# Shaping a minibinder against a DUF6455 domain-containing protein

## The starting design on its target

The starting design was a 92-residue minibinder that set two strands and three helices against a largely helical target, a DUF6455 domain-containing protein. The target sequence used here may represent just one domain of that protein.

Target sequence: MLGDEARHFWMARSVARVMGLNLAEQMRRGRLRPEEYEVMVAACRGCALVEQCEKWLAEPRVQASTTPPGCRISGPLTRLRRAG

Starting binder: DEWIRLILRDGEYPIELEMPANMSPEILKYMKDVAKGKAEPPKYVIDAIKNFKKKAKEIEETVPPSEYYLKMLEAGDETDKELSELFLKYHN

Co-folded model of the target and the binder:
């Protein structure tokens, strides 16, 4: 996993953690398949709002209830949080 | 005890710091500035990032592709825990 893919792999994970989701745990529980996460990372790589997302991530928070506005992985993350 | 999360970025490999919400305002401002790129990270943060990069490289070299994503996420979790422990050690 290299370069831009690695950046967005970790960015998507960081958004999940701010929402209170642990994606390793979701994979261990069978709620998130590796193939699904690969699709999420690809969607995140296509995002036009990377700088806004990085600023959002840099703010200290107890927890966020939603993703940054316009986040392309909002759907999957919201589903995982509701299953939760 | 209420905890807050702050994402620290080193370009490619962001790591999460958990801090007590009642931490001294001076320390909170400093760590916020580090997260925003306005201040230099302390050595223990730099070292945590270096340690994570070693874990990630080992995973890339040794872990089957079918387990790769899970093992990488677990390494991130381990690094986040180590960082938060070091934070408390240096600021308690």
């Amino acid at each position: 996993m290299l370069g831009d893919e690695a950046r967005h792999f970790w960015m998507a994970r960081s958004v999940a953690r701010v929402m209170g989701l642990n994606l390793a745990e979701q994979m261990r529980r069978g709620r998130l398949r590796p193939e699904e996460y690969e699709v999420m990372v690809a969607a995140c790589r296509g995002c036009a709002l990377v700088e806004q997302c990085e600023k959002w991530l840099a703010e200290p928070r107890v927890q966020a209830s939603t993703t940054p506005p316009g986040c392309r992985i909002s759907g999957p993350l919201t589903r995982l949080r509701r299953a939760g | 005890d209420e905890w807050i999360r702050l994402i620290l970025r080193d370009g490619e490999y962001p790591i999460e710091l958990e801090m007590p919400a009642n931490m001294s305002p001076e320390i909170l401002k400093y760590m916020k500035d580090v997260a925003k790129g306005k201040a230099e990270p302390p050595k223990y943060v730099i070292d945590a990032i270096k340690n994570f990069k070693k874990k990630a490289k080992e995973i890339e070299e040794t872990v089957p592709p079918s387990e790769y994503y899970l093992k990488m996420l677990e390494a991130g979790d381990e690094t986040d825990k180590e960082l938060s422990e070091l934070f408390l050690k240096y600021h308690n």

Binder helix 3 rested Y69, L70, M72 and L73 on a surface that included target F9, A24 and M27, while its D77 and D80 formed salt bridges with target R13 and R17. Strand 1 ran beside the target loop containing P60, R61 and V62, and strand 2 lay over target W10 and R17.

All structures and binding outcomes described here are computational estimates, and none was measured. Each round mutated the current lead, the best design up to that point, and was compared with it.

## Helix 3, strand 2 and the target's arginines

Round 1 combined E60→Q + E74→K and scored far below the starting design. Binder E74 had formed a salt bridge with target R28, whereas lysine found no lasting partner. The binder adopted another pose, in which position 60, formerly grazing target M1, made a backbone hydrogen bond with target R17. Reversing a charge beside an arginine may have driven the rearrangement, but the two mutations were not separated.

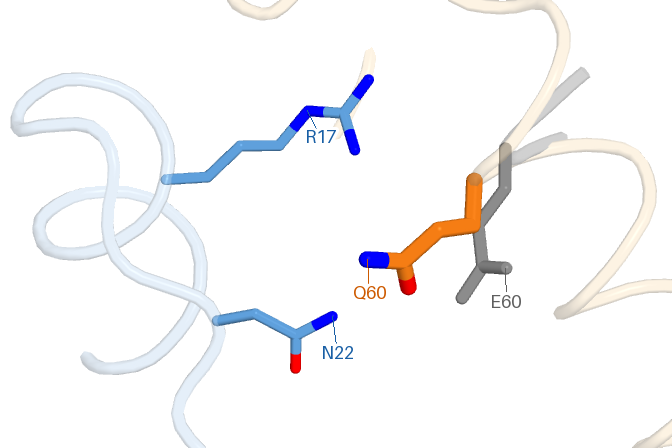
E60→Q near target R17 and N22, with the earlier binder overlaid on the new pose; the old side chain is gray, the new one orange and target residues blue. These views use one predicted model apiece and draw its polar contacts as dashes; some don't hold up in repeat predictions, and the text doesn't count them.

In round 2, E16→M ranked better and became the current lead. The strand 2 glutamate had both touched target R17 and formed a salt bridge with it. Methionine kept the contact without the charge pair, and binder Y13 drew away from target W10. Arginine has a hydrocarbon stem beneath its charged tip, so a flexible nonpolar neighbor may have suited it while costing less to remove from water.

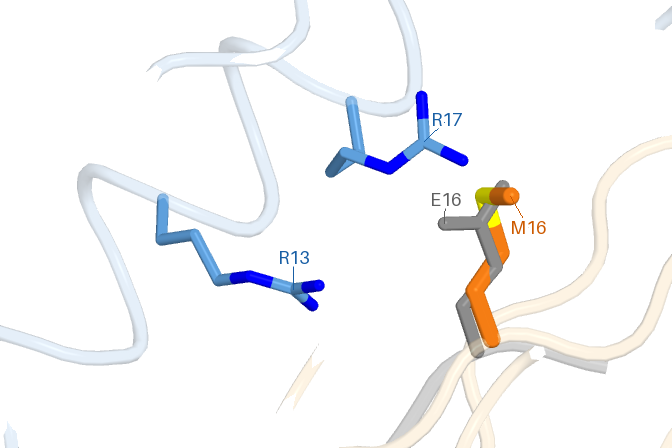
E16→M beside target R13 and R17.

Round 3, D77→N + D80→N, was strongly disfavored by the calculation. In the current lead, both aspartates paired with target R13, and D77 also hydrogen-bonded to target N22. Neither asparagine held a steady contact, and the pose changed. Since asparagine is close to aspartate in shape but neutral, the result suggested that negative charge here helped to position helix 3. It did not show which aspartate mattered more.

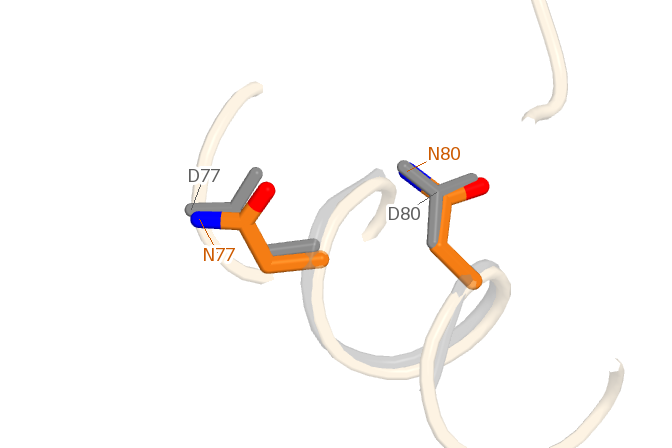
D77→N + D80→N, with the earlier binder superposed on the new pose and no target residue near enough to draw.

With L70→E + L73→H, round 4 ranked far worse. Binder L70 had lain against target A24, M27 and R28, while L73 nestled among target F9, R13, L23, A24 and M27. The variant could not be placed reliably on the target, so its contacts were unknown. Charged and polar replacements probably matched this largely hydrophobic patch poorly.

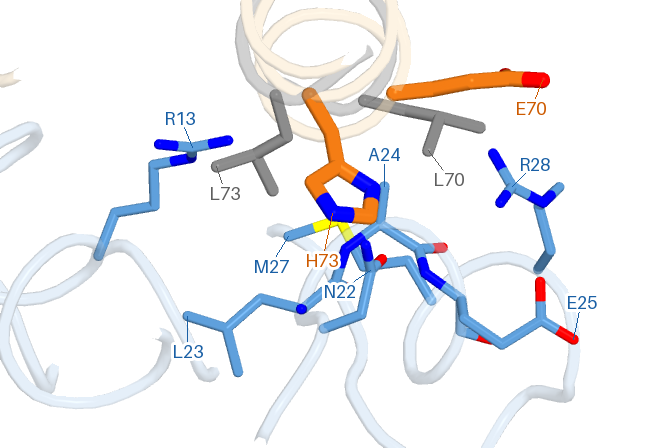
L70→E + L73H overlaid on the earlier design's pose, near target R13, L23, A24, M27 and R28.

Round 5 introduced W3→T + D80→S and scored far below the current lead. Binder W3 had only skimmed target R61 and V62, and threonine made no persistent contact. Position 80 lost its salt bridge to target R13 and, in an altered pose, merely brushed target L2. Together with round 3, this pointed toward a role for the charge of binder D80, although neither round changed it alone.

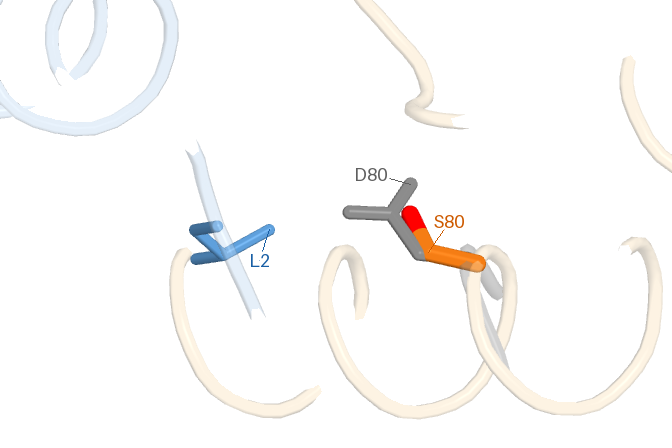
D80→S near target L2, with the earlier binder superposed on the new pose.

## Helix 1 and the beginning of strand 1

The calculation favored round 6, W3→K + A35→V, and both mutations joined M16 in the current lead. Binder K3 remained peripheral, just reaching target V62. On helix 1, valine settled against target A58, which alanine had scarcely reached. Filling that small gap was a plausible source of the gain, though a contribution from the lysine could not be excluded.

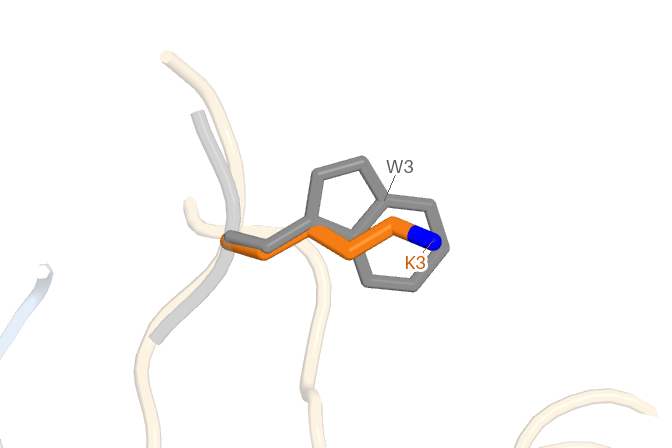
W3→K, with no target residue close enough to be shown.

## The contact face of helix 3, with strand 1

Round 7 changed only L73→D, and the design ranked worse. Aspartate formed a salt bridge and a backbone hydrogen bond with target R13, plus a hydrogen bond to target Y37. It stayed against target A24 but gave up the leucine's contacts with target F9, L23 and M27. Nearby, binder Y69 lost target P34 and binder L70 lost target R28. The new polar bonds apparently did not repay the loss of hydrophobic packing and the cost of burying a charge.

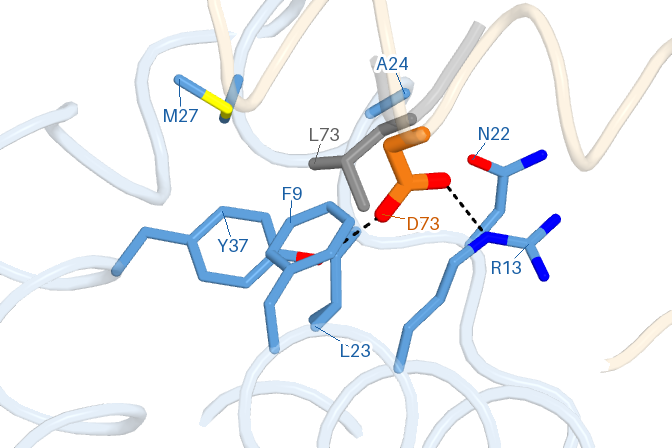
L73→D among target F9, R13, L23, A24, M27 and Y37.

R5→I + L73→Y, in round 8, was expected to give a much weaker binder. Isoleucine preserved the contact with target V18 and the main-chain pairing with target R61, but lacked the arginine's hydrogen bonds to the backbone of target R17 and V62. Tyrosine reached out to target R17, N22 and Y37 and bonded to the backbone of target L23, yet both it and binder L70 lost target M27. The ring may have been too large to seat as leucine did, although its effect was mixed with that of the isoleucine.

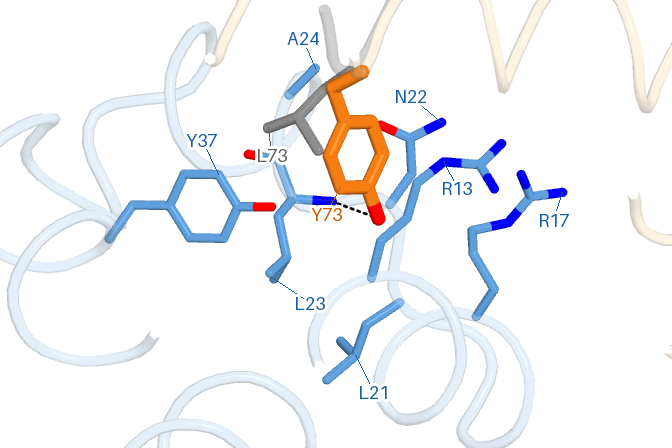
L73→Y surrounded by target R13, R17, N22, L23, A24 and Y37.

Round 9 paired R5→K + D77→M and ranked far worse. The binder moved to a different pose, where neither new residue engaged the target consistently. Gone were the strand contacts of binder R5 and the links from binder D77 to target R13 and N22. As in rounds 3 and 5, removal of a helix 3 aspartate accompanied a change of pose, which strengthened the inference that these acids acted as anchors.

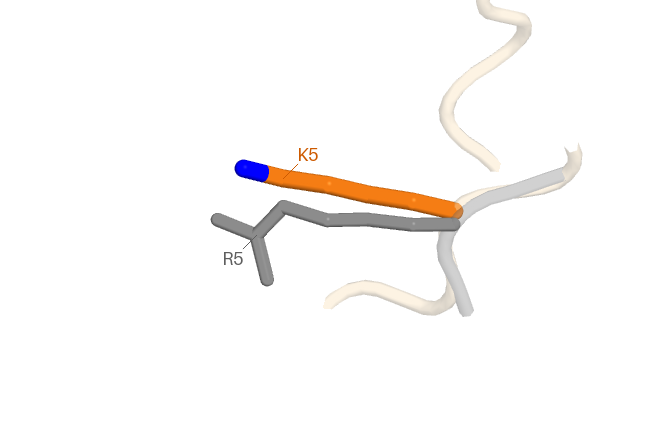
R5→K, with the earlier binder overlaid on the new pose and no target residue within drawing distance.

In round 10, Y69→Q scored about level with the current lead and was not carried forward. Tyrosine had touched target F9, M27, P34 and E38. Glutamine lay against target F9, P34 and Y37 and hydrogen-bonded to the backbone of P34, while binder E60 let go of target M1. Gains and losses may have balanced, and an aromatic ring did not appear essential at this position.

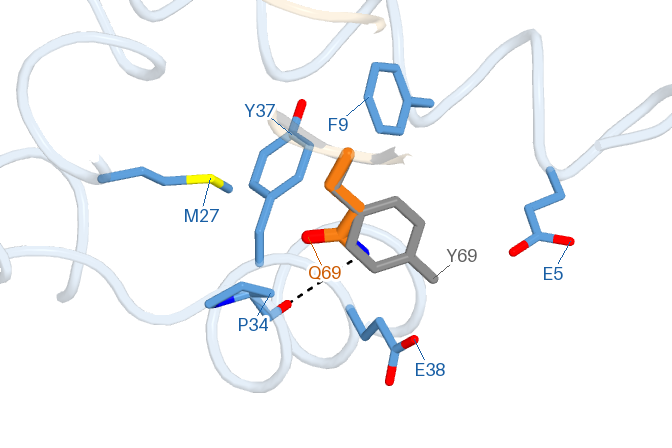
Y69→Q near target F9, M27, P34, Y37 and E38.

## Along the target's P60 loop

Round 11, K32→W, was disfavored by the calculation. Both side chains rested on target P60, so the larger ring gained no new partner. Elsewhere, binder K36 lost its salt bridge to target E59, binder R5 its bond to the backbone of target R17, and binder E60 its packing against target M1. Accommodating tryptophan on helix 1 may have disturbed the surrounding fit.

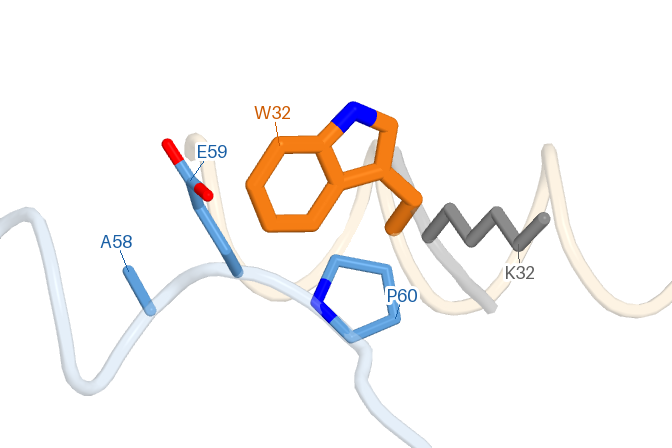
K32→W beside target A58, E59 and P60.

The truncation I7→A in round 12 scored below the current lead. Isoleucine had extended from strand 1 to target S14 and V18, whereas alanine touched only target L57. Binder R5 also lost its contact with target V18 and its bond to target R17. Other contacts appeared, including binder L6 with target A58 and binder M16 with target S14, but they seemingly could not replace the branched side chain's filling of this space.

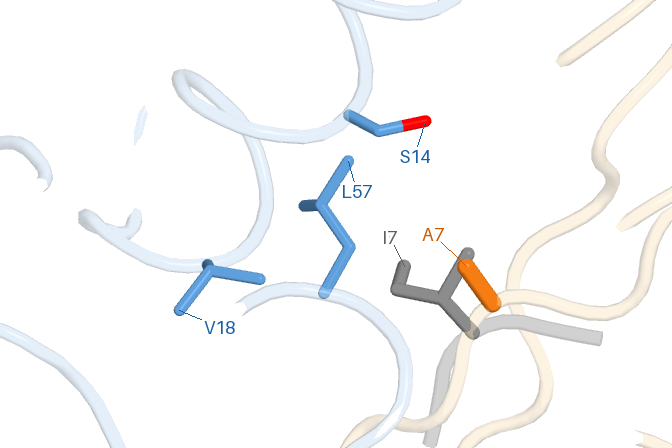
I7→A among target S14, V18 and L57.

Round 13 made R5→Y + Y90→E and ranked worse. Tyrosine at position 5 lay along target V18, V62 and Q63 and kept the main-chain bond to target R61, but not the arginine's other hydrogen bonds. Binder I7 lost target V18, while gains elsewhere included a salt bridge from binder E18 to target R17. Position 90 had no stable target contact before or after. It could still have affected the binder's own fold, so the cause remained unresolved.

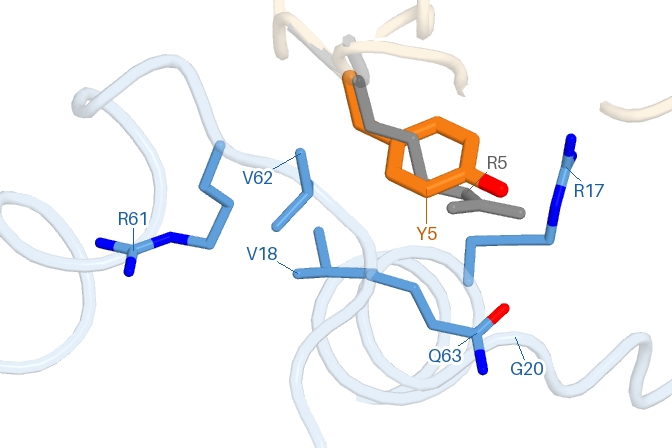
R5→Y near target R17, V18, R61, V62 and Q63.

## Around target W10 and R17

In round 14, P14→F scored above the current lead and replaced it. Proline on strand 2 had contacted only target W10. Phenylalanine retained that contact and extended to target M11 and L57. Binder Y13 also returned to target W10, and binder R5 gained a hydrogen bond to target Q63. The aromatic ring probably covered a hydrophobic surface that proline was too compact to span.

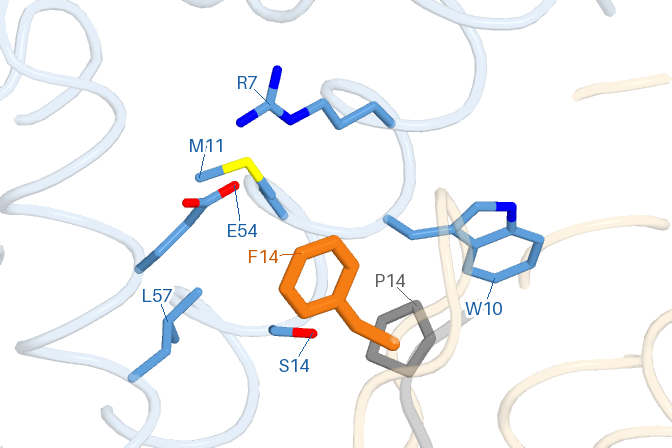
P14→F beside target R7, W10, M11 and L57.

L6→P + F52→T followed in round 15 and ranked far worse. Binder position 6 still touched target P60, and position 52 still touched target W10. Only the bond from binder R5 to target Q63 disappeared, so the contacts did little to explain so large a drop. Proline lacks a backbone NH and may have distorted strand 1, while threonine offered less nonpolar surface than phenylalanine. Either could have contributed.

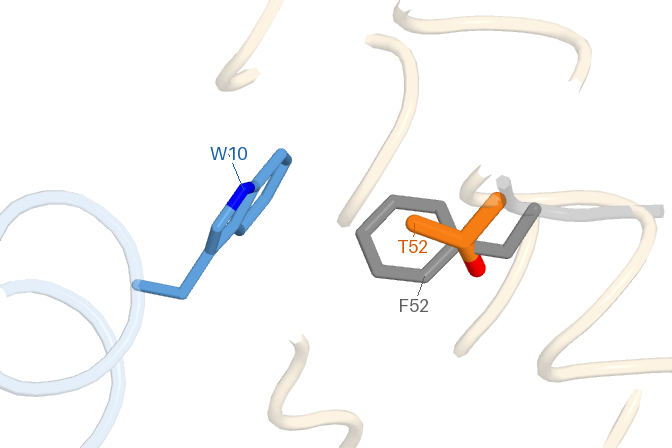
F52→T next to target W10.

Round 16 tested M16→W, which was expected to be a far weaker binder. Tryptophan leaned on target R17 just as methionine had, leaving the result unexplained by contacts. Read alongside round 2, it suggested that this site preferred a slim, flexible nonpolar chain to either an acid or a bulky ring.

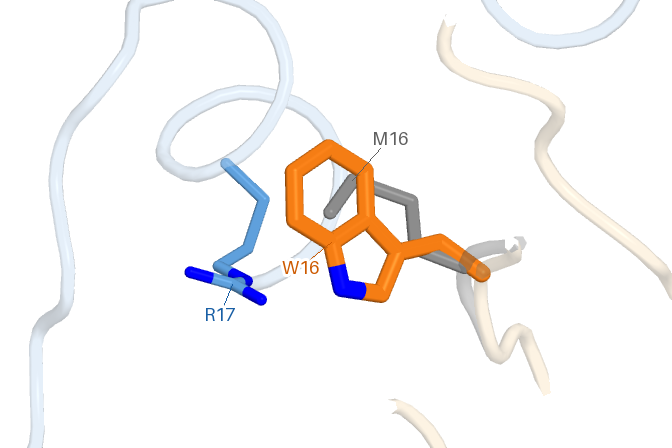
M16→W against target R17.

## The charged residues of strand 1

For round 17, R9→E + K36→V ranked about the same, and the current lead was retained. Binder R9 had paired with target E54 while lying near the like charge of target R7. Glutamate inverted the arrangement, pairing with target R7 while lying near target E54. Valine at position 36 gave up the salt bridge to target E59. Either charge at position 9 met both attraction and repulsion, which may explain the even result, although the two mutations could also have offset each other.

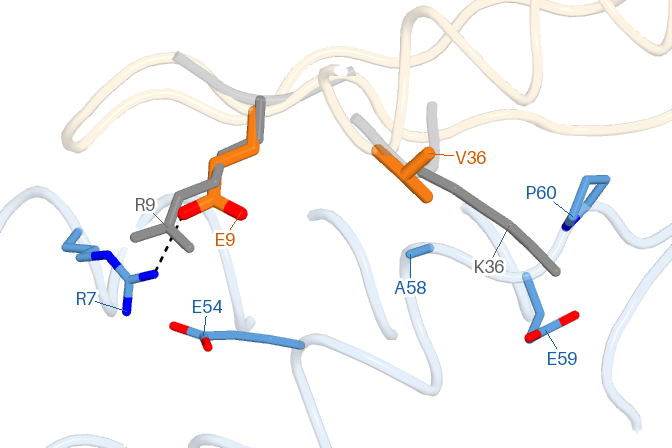
R9→E + K36→V with target R7, E54, A58, E59 and P60.

Round 18, R5→M, was neither favored nor disfavored to any clear degree, so arginine stayed. Methionine kept the contact with target V18 and the main-chain bond to target R61, and it exchanged hydrogen bonds with target V62 and Q63 for packing against them. Arginine therefore seemed dispensable in this design. That cautioned against blaming position 5 alone for rounds 8, 9 and 13, each of which carried a second mutation.

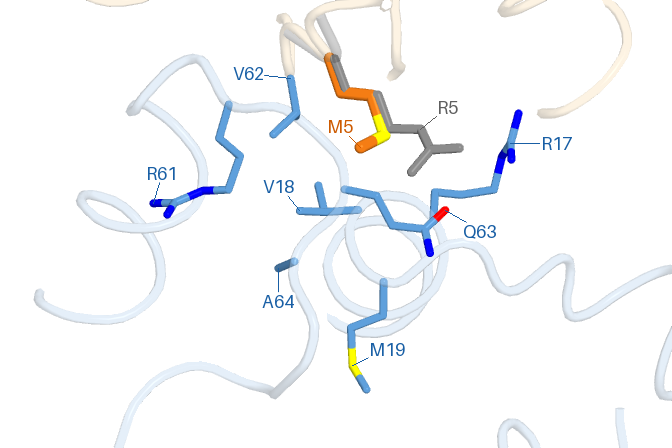
R5→M beside target V18, R61, V62 and Q63.

## The interface as a whole

The best design overall emerged in round 14. It carried W3→K + P14→F + E16→M + A35→V, ranked far better than the starting design, and had a confidently predicted interface.

Final binder: DEKIRLILRDGEYFIMLEMPANMSPEILKYMKDVVKGKAEPPKYVIDAIKNFKKKAKEIEETVPPSEYYLKMLEAGDETDKELSELFLKYHN

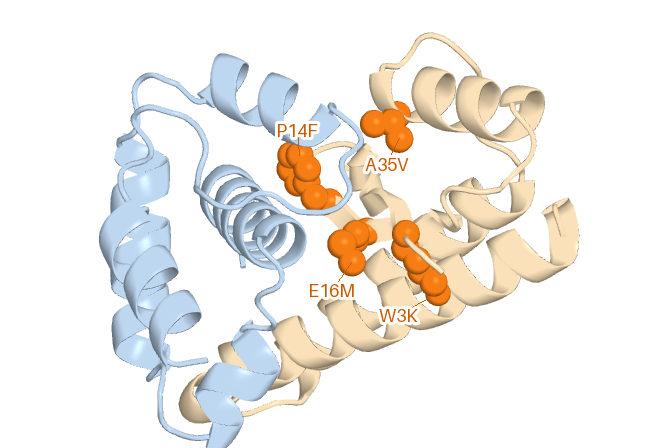
The final complex, with the target in pale blue, the binder in pale orange and the side chains that differ from the start as orange spheres.

On helix 3, the predictions favored a hydrophobic face next to an acidic one. Binder L70 and L73 covered the patch around target A24 and M27, while binder D77 and D80 met target R13 and binder E74 met target R28. The preference for leucine at position 73 had support from a single mutation; the evidence for the others came from pairs. Binder position 69 accepted either tyrosine or glutamine.

Across the strands, the predictions favored nonpolar side chains sized to their sites: phenylalanine at binder position 14 over target W10, M11 and L57, methionine at 16 against target R17, and isoleucine at 7 against target S14 and V18. Valine at binder position 35, facing target A58, was favored in combination with lysine at 3. Binder position 5 could be arginine or methionine, both of which kept the backbone paired with target R61.

The changes to avoid, by these calculations, were removing the helix 3 acids, putting charged or polar groups in place of L70 and L73, shrinking I7, and introducing tryptophan at binder position 16 or 32. Binder L6 and F52 were also best retained, since replacing them together was strongly disfavored. Overall, the predictions favored well-fitted nonpolar contact, provided that the acids facing target R13 stayed in place.